An arginine projects from a helix of the tail fiber assembly protein of Siccibacter turicensis, the target of this study. In the starting design, a 77-residue minibinder of three helices, it met acidic side chains, a tyrosine and an alanine. All structures and effects described here came from computation, not experiment.

Target sequence: MEKYLYSALSDNFYLTTEKARYIANGAWPSDGIEVSEAAFVEFTQAAPAGKIRGADKKGRPAWMDAPSLTLDEMVALDELKKQRMKSYANAYINEQQWAARLSLGRITEAEKNHFNQWLDYLDALEAIDVSDAPDILWPTPPVEQAS

Starting binder: MSEEERRKEELYDLYAQFPYLMIKLMELLREGSEESKEEAKKVFAEIMEVNQKIGRIDPAAEENLWNNLPYYYRFVQ

Co-folded model of the target and the binder:
């Protein structure tokens, strides 16, 4: 048995060694097709320009032409991207407990500098006007530190 | 349990949740009632939460889901 299945109905890959987890979540596919590790790696990477993943007529993963989007749809997707990036940054900051550590006098200078870098990143994200799609310059997140 | 093992267990649980939620979303959108559209918004928000958690553990998997996930966002606005 291959390590991976692909389901055209869900457009998703499954780890065959984790079948019990999928069953427990009601998610084991009825239409799973065995795929190679090479196919799994290829089709779970970032899509080539202008492509999205989909199923071909044989139920296998393939790169398909991405649908055309209106300007309003592009703006809505950029707002979603902005909120995702903000949510990630806030979650990372909270995991580090930097605000609590600062309040209690337990923050190091290195931690304070990292906290400031992430706050600057959040400020840059907030300043983005998504109505400027598609010409948005997305800021780069700071490098994450080992805890 | 090691931190690496804990992260792997969490990732696999999230992987198992994602296809269930995607199928549920697609069924609600196909039904198309006002009640189903409202539930679809809630399911989409749950998918985004799962996707974010995956991305904190495995950013390549999150990137892949982002490429496909925007296609569905247009239907839950």
């Amino acid at each position: 048995m291959e390590k991976y299945l692909y389901s055209a109905l869900s457009d998703n890959f499954y780890l065959t060694t984790e079948k019990a987890r999928y069953i427990a979540n009601g998610a084991w596919p009825s239409d799973g097709i065995e795929v190679s590790e090479a196919a799994f790696v290829e089709f779970t990477q970032a899509a080539p320009a202008g492509k999205i993943r989909g199923a071909d007529k044989k139920g296998r993963p393939a790169w398909m032409d991405a649908p055309s989007l209106t300007l309003d749809e592009m703006v809505a997707l950029d707002e979603l991207k902005k909120q995702r990036m903000k949510s990630y940054a806030n979650a990372y900051i909270n995991e580090q407990q930097w605000a609590a550590r600062l309040s209690l006098g337990r923050i190091t200078e290195a931690e304070k500098n990292h906290f400031n870098q992430w706050l600057d990143y959040l400020d840059a994200l907030e300043a983005i006007d998504v109505s400027d799609a598609p010409d948005i310059l997305w800021p780069t997140p700071p490098v994450e530190q080992a805890s | 349990m090691s931190e690496e093992e804990r992260r792997k267990e969490e990732l696999y649980d999230l992987y198992a949740q994602f296809p269930y939620l995607m199928i549920k979303l697609m069924e609600l959108l196909r039904e198309g009632s006002e009640e189903s559209k409202e539930e679809a918004k809630k399911v989409f928000a749950e998918i985004m939460e799962v996707n974010q958690k995956i991305g904190r553990i495995d950013p390549a998997a999150e990137e892949n889901l982002w490429n496909n996930l925007p296609y569905y966002y247009r239907f839950v606005q």

This arginine, target R21, faced the binder's first helix. The second helix lay along target L80 and S87, while the third reached target R53, E73 and R84. Every swap below refers to a binder residue.

## Variant 1: E9R/F44W/R56W/E63L

Binding after E9R/F44W/R56W/E63L was predicted to be weaker, with no reliable pose. Binder E9 had formed a salt bridge with target R21, and binder R56 with target E95. Charge reversal and lost pairing were plausible causes, but could not be separated from enlarging F44 against target L80 or changing the peripheral E63.

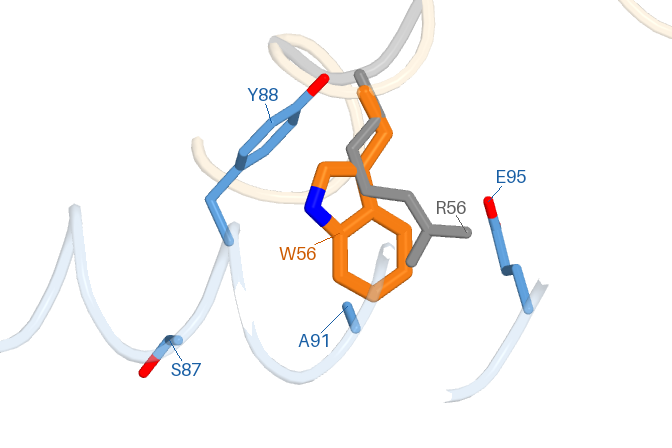
R56W laid onto the earlier pose near target Y88 and E95, with the old side chain gray, the new one orange and target residues blue. In every panel, a dashed line is a polar contact in that particular model; only those that persist from model to model count as bonds in the text.

## Variant 2: Y73H

The computed consequence of Y73H was weakened binding, and the pose became uncertain. The tyrosine, on the third helix, had rested against target A76, L77 and L80. A smaller, more polar histidine probably suited this hydrophobic patch less well.

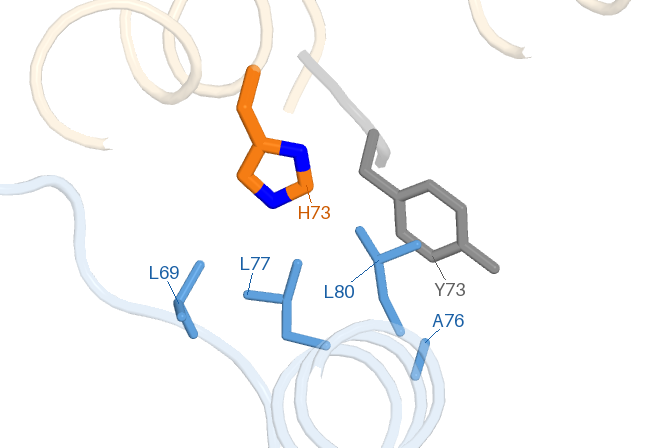
Y73H laid onto the earlier pose, with target L69, A76, L77 and L80.

## Variant 3: Q52L

Adding Q52L was expected to make binding weaker. The glutamine, on the second helix, had hydrogen-bonded to the backbone of target S87. Leucine cannot do so, which may have mattered in this setting, although no dependable pose emerged to confirm it.

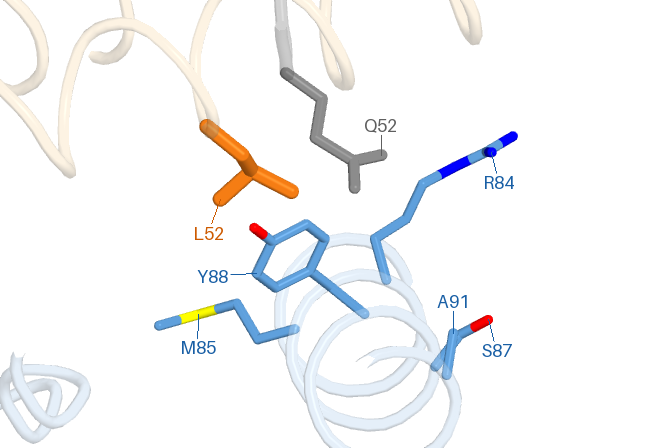
Q52L beside target R84, S87, Y88 and A91.

## Variant 4: P19A

For P19A, the calculations indicated a large gain in affinity. Alanine kept the proline's packing against target Y14 and Y22 but no longer touched target N12. Further along the first helix, binder I23 shifted from target S10 to A27, and binder M26 and R30 reached target L9. Proline disrupts helical hydrogen bonding, so its removal may have let the helix settle more favorably. This variant became the best design so far.

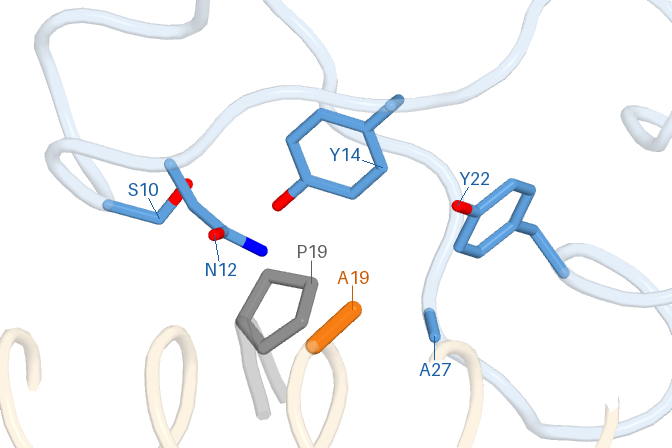
P19A among target S10, N12, Y14, Y22 and A27.

## Variant 5: A16W/F18D/E63W/N68F

The affinity of A16W/F18D/E63W/N68F was estimated to be far below that of the P19A design, and the binder could not be placed reliably. Binder A16 had nestled against target R21, Y22 and N25, perhaps leaving no room for tryptophan. Phenylalanine also could not reproduce the hydrogen bond from binder N68 to target D11. No single swap could be blamed.

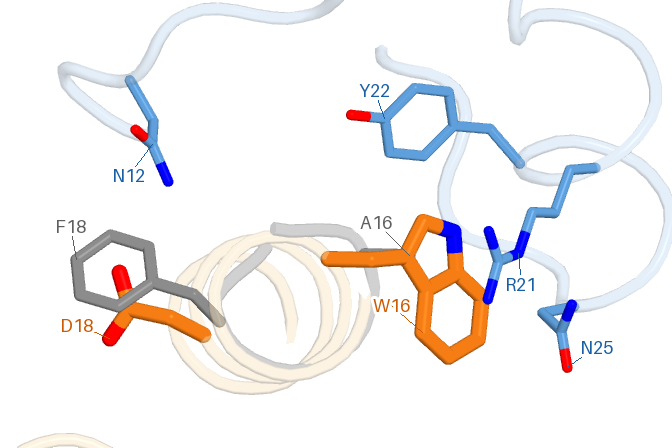
A16W and F18D near target N12, R21, Y22 and N25.

## Variant 6: M22P/R74K

Binding after M22P/R74K was predicted to be much weaker, without a trustworthy pose. Binder M22 had only grazed the target, but proline probably distorted the first helix. Lysine kept the charge of binder R74, though not necessarily its fit against target P67, L69 and E73.

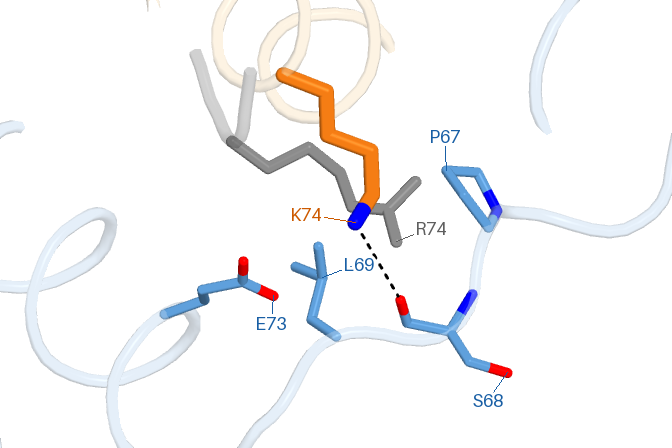
R74K beside target P67, S68, L69 and E73.

## Variant 7: F18N

The modelled consequence of F18N was preserved binding. Phenylalanine had leaned on target N12, whereas asparagine hydrogen-bonded to it, apparently an even exchange. The swap was not carried forward.

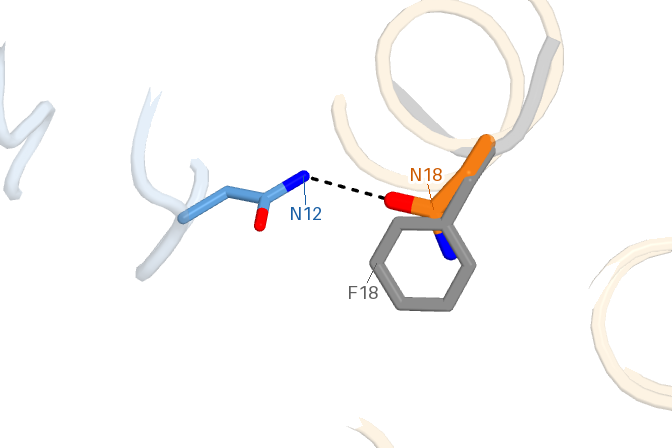
F18N next to target N12.

## Variant 8: F18N/R30Q

Adding F18N/R30Q was expected to make little difference. Binder N18 again bonded to target N12, while Q30 lost the arginine's hydrogen bond to the backbone of target L9. Since F18N alone had been neutral, that bond appeared dispensable. Neither swap was kept.

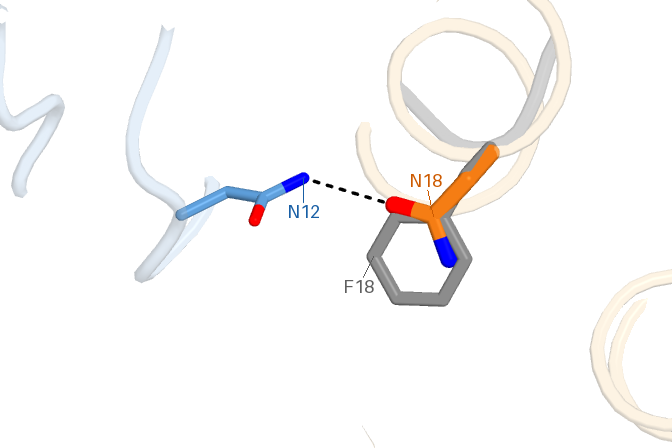
F18N with target N12.

## Variant 9: A16D/R74E

For A16D/R74E, the calculations pointed to a large loss in affinity. The binder adopted a different pose, in which its D16 made no lasting contact and its E74 hydrogen-bonded to target S68. Glutamate would be repelled by target E73, the arginine's former salt-bridge partner, and aspartate may have been ill suited to the alanine's close packing. Either could have displaced the binder.

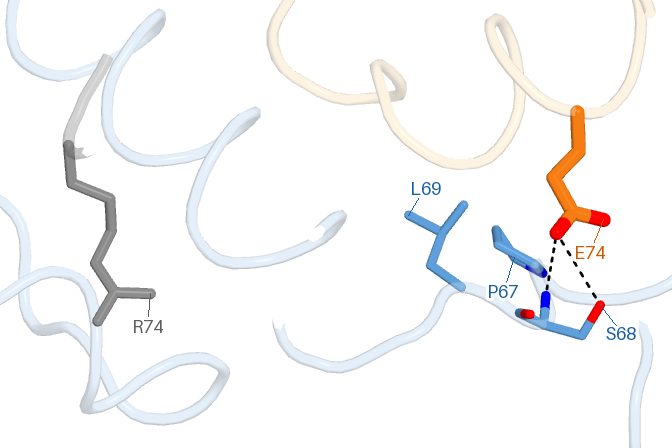
R74E near target P67, S68 and L69, with the old binder laid onto the new pose.

## Variant 10: Y12W/Y20F

The affinity of Y12W/Y20F was estimated to be lower than that of the best design so far. Tryptophan retained the tyrosine's contacts with target L15, E18 and R21, and binder F20 settled against target G26. Elsewhere, binder Y15 lost its packing with target L15, among other shifts. The contacts offered no clear explanation.

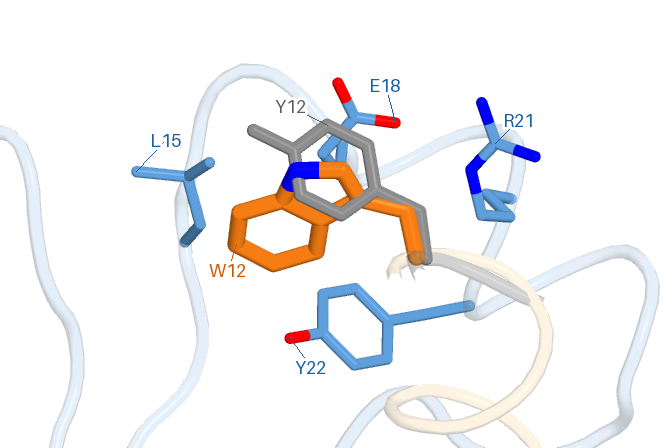
Y12W beside target L15, E18, R21 and Y22.

## Variant 11: F18L/I23V

Binding after F18L/I23V was predicted to be weaker. Leucine made no persistent contact with target N12, and the shorter valine left target A27, merely brushing target S10 and Y14. Both swaps thinned the first helix's contact surface, which probably contributed.

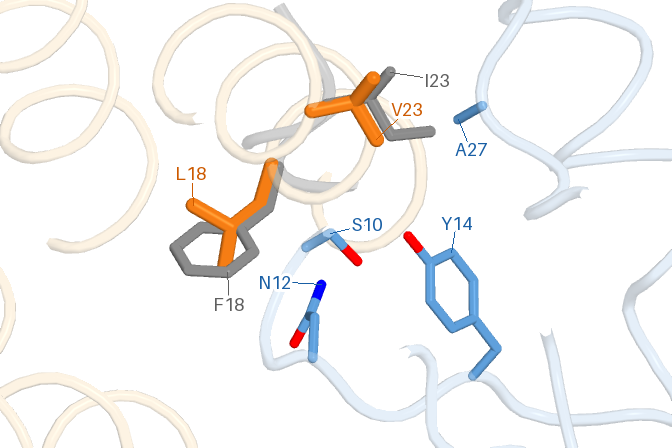
I23V and F18L near target S10, N12, Y14 and A27.

## Variant 12: D13E/A16G/W66R/N68Y

The computed consequence of D13E/A16G/W66R/N68Y was greatly weakened binding, with the pose unresolved. Binder W66 had covered target L80 and R84, where another arginine might be repelled. Glycine removed the methyl group of A16, and the other swaps altered the partners of target R21 and D11. Their separate effects remained unknown.

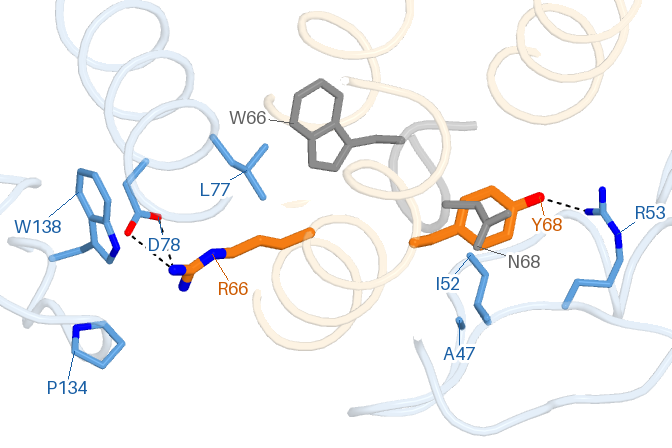
N68Y and W66R with target I52, R53, L77 and D78.

## Variant 13: I23V/M48K/E62I/N68H

Adding I23V/M48K/E62I/N68H was expected to make binding far weaker. Histidine hydrogen-bonded to target D11 and R53, but lysine abandoned the methionine's packing on target L80, isoleucine forfeited the salt bridge to target R84, and valine again left target A27. Together these losses presumably outweighed any benefit.

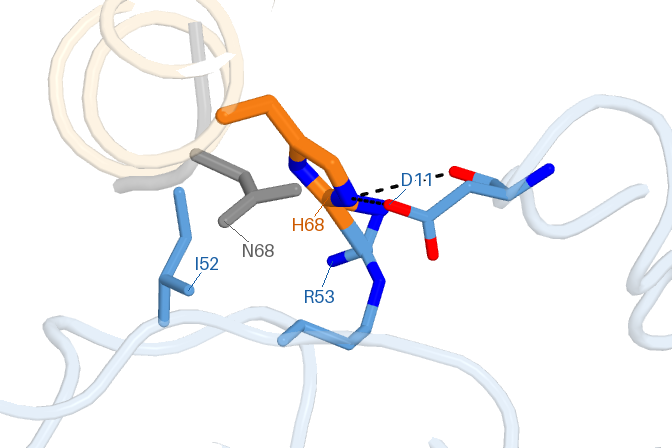
N68H beside target D11, I52 and R53.

## Variant 14: N64R/N67Q

For N64R/N67Q, the calculations suggested a gain in affinity. On the third helix, arginine reached target F40 while keeping the contact with target T44. Glutamine exchanged a hydrogen bond to the backbone of target T44 for bonds to target R53 and the backbone of target Q45. Greater reach may have helped at either position. Both swaps entered the best design so far.

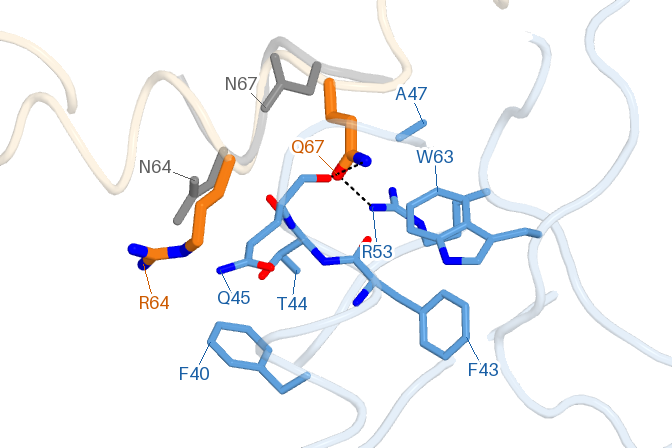
N67Q and N64R near target F40, T44, Q45 and R53.

## Variant 15: Y73H

The affinity of Y73H, now on the new background, was estimated to be far below that of the best design so far. The pose changed, and histidine lay against target P67 instead of target A76 and L80. This again suggested that the patch needed a larger, less polar ring.

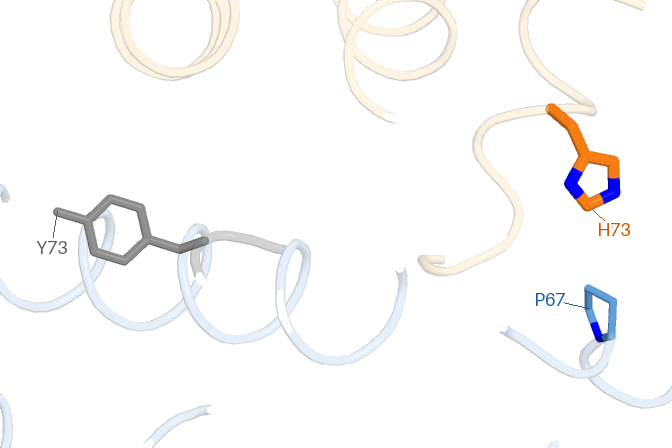
Y73H near target P67, with the old binder laid onto the new pose.

## Variant 16: F18H/Q52L/Q67N/Y71Q

Binding after F18H/Q52L/Q67N/Y71Q was predicted to be stronger. Histidine hydrogen-bonded to target N12, and binder Q71 traded packing on target P67 for a bond to the backbone of target R53. Binder N67, restored, regained its bond to target T44. Leucine added target Y88 to the glutamine's contacts with target S87 and A91.

Q52L alone had been unfavorable, but the glutamine's backbone bond was already absent here, so replacing it may have cost less. No swap could be credited individually, and all four were carried forward.

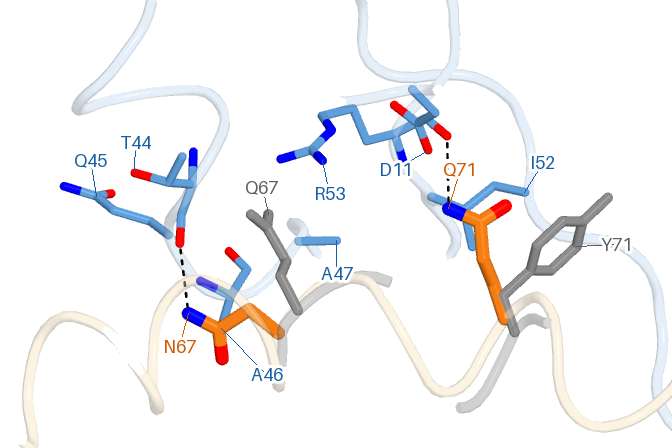
Q67N and Y71Q among target T44, Q45, A46, I52 and R53.

## Variant 17: Y73F

The modelled consequence of Y73F was preserved binding. Phenylalanine covered target A76, L77 and L80 as tyrosine had, implying that the hydrophobic ring mattered more than the hydroxyl. Tyrosine was retained.

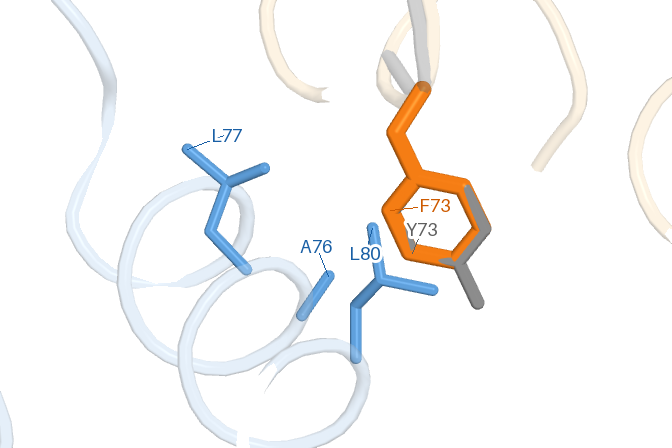
Y73F against target A76, L77 and L80.

## The resulting design

The best design overall was variant 16, which differed from the start by F18H/P19A/Q52L/N64R/Y71Q. Its interface was modelled with confidence, and its predicted binding was far stronger than that of the starting binder.

Final binder: MSEEERRKEELYDLYAQHAYLMIKLMELLREGSEESKEEAKKVFAEIMEVNLKIGRIDPAAEERLWNNLPQYYRFVQ

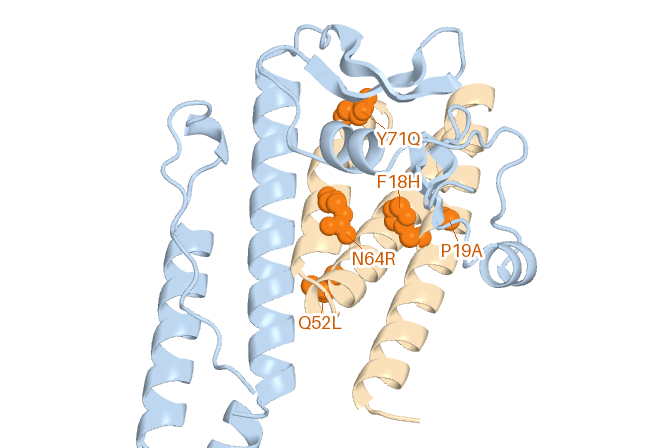
The final complex, with the target pale blue, the binder pale orange and side chains differing from the start as orange spheres.

The predictions most clearly favored alanine over proline at binder position 19, against target Y14 and Y22, and tyrosine or phenylalanine over histidine at position 73, against target A76, L77 and L80. Position 18 tolerated a hydrogen-bonding partner for target N12, and the bond from binder R30 appeared optional.

Less directly, combined swaps favored keeping binder A16 and I23, along with hydrophobic F44, M48 and W66 around target L80. They also supported complementary charges: acidic binder residues at 9, 13 and 62 facing target R21 and R84, and arginines at 56 and 74 facing target E95 and E73. Binder R64, L52 and Q71 were favored only alongside other changes, and asparagine remained at 68, bonded to target D11. Overall, the predictions argued against proline within the first helix, reversed charges at salt bridges, and polar replacements on the hydrophobic patch around target L80.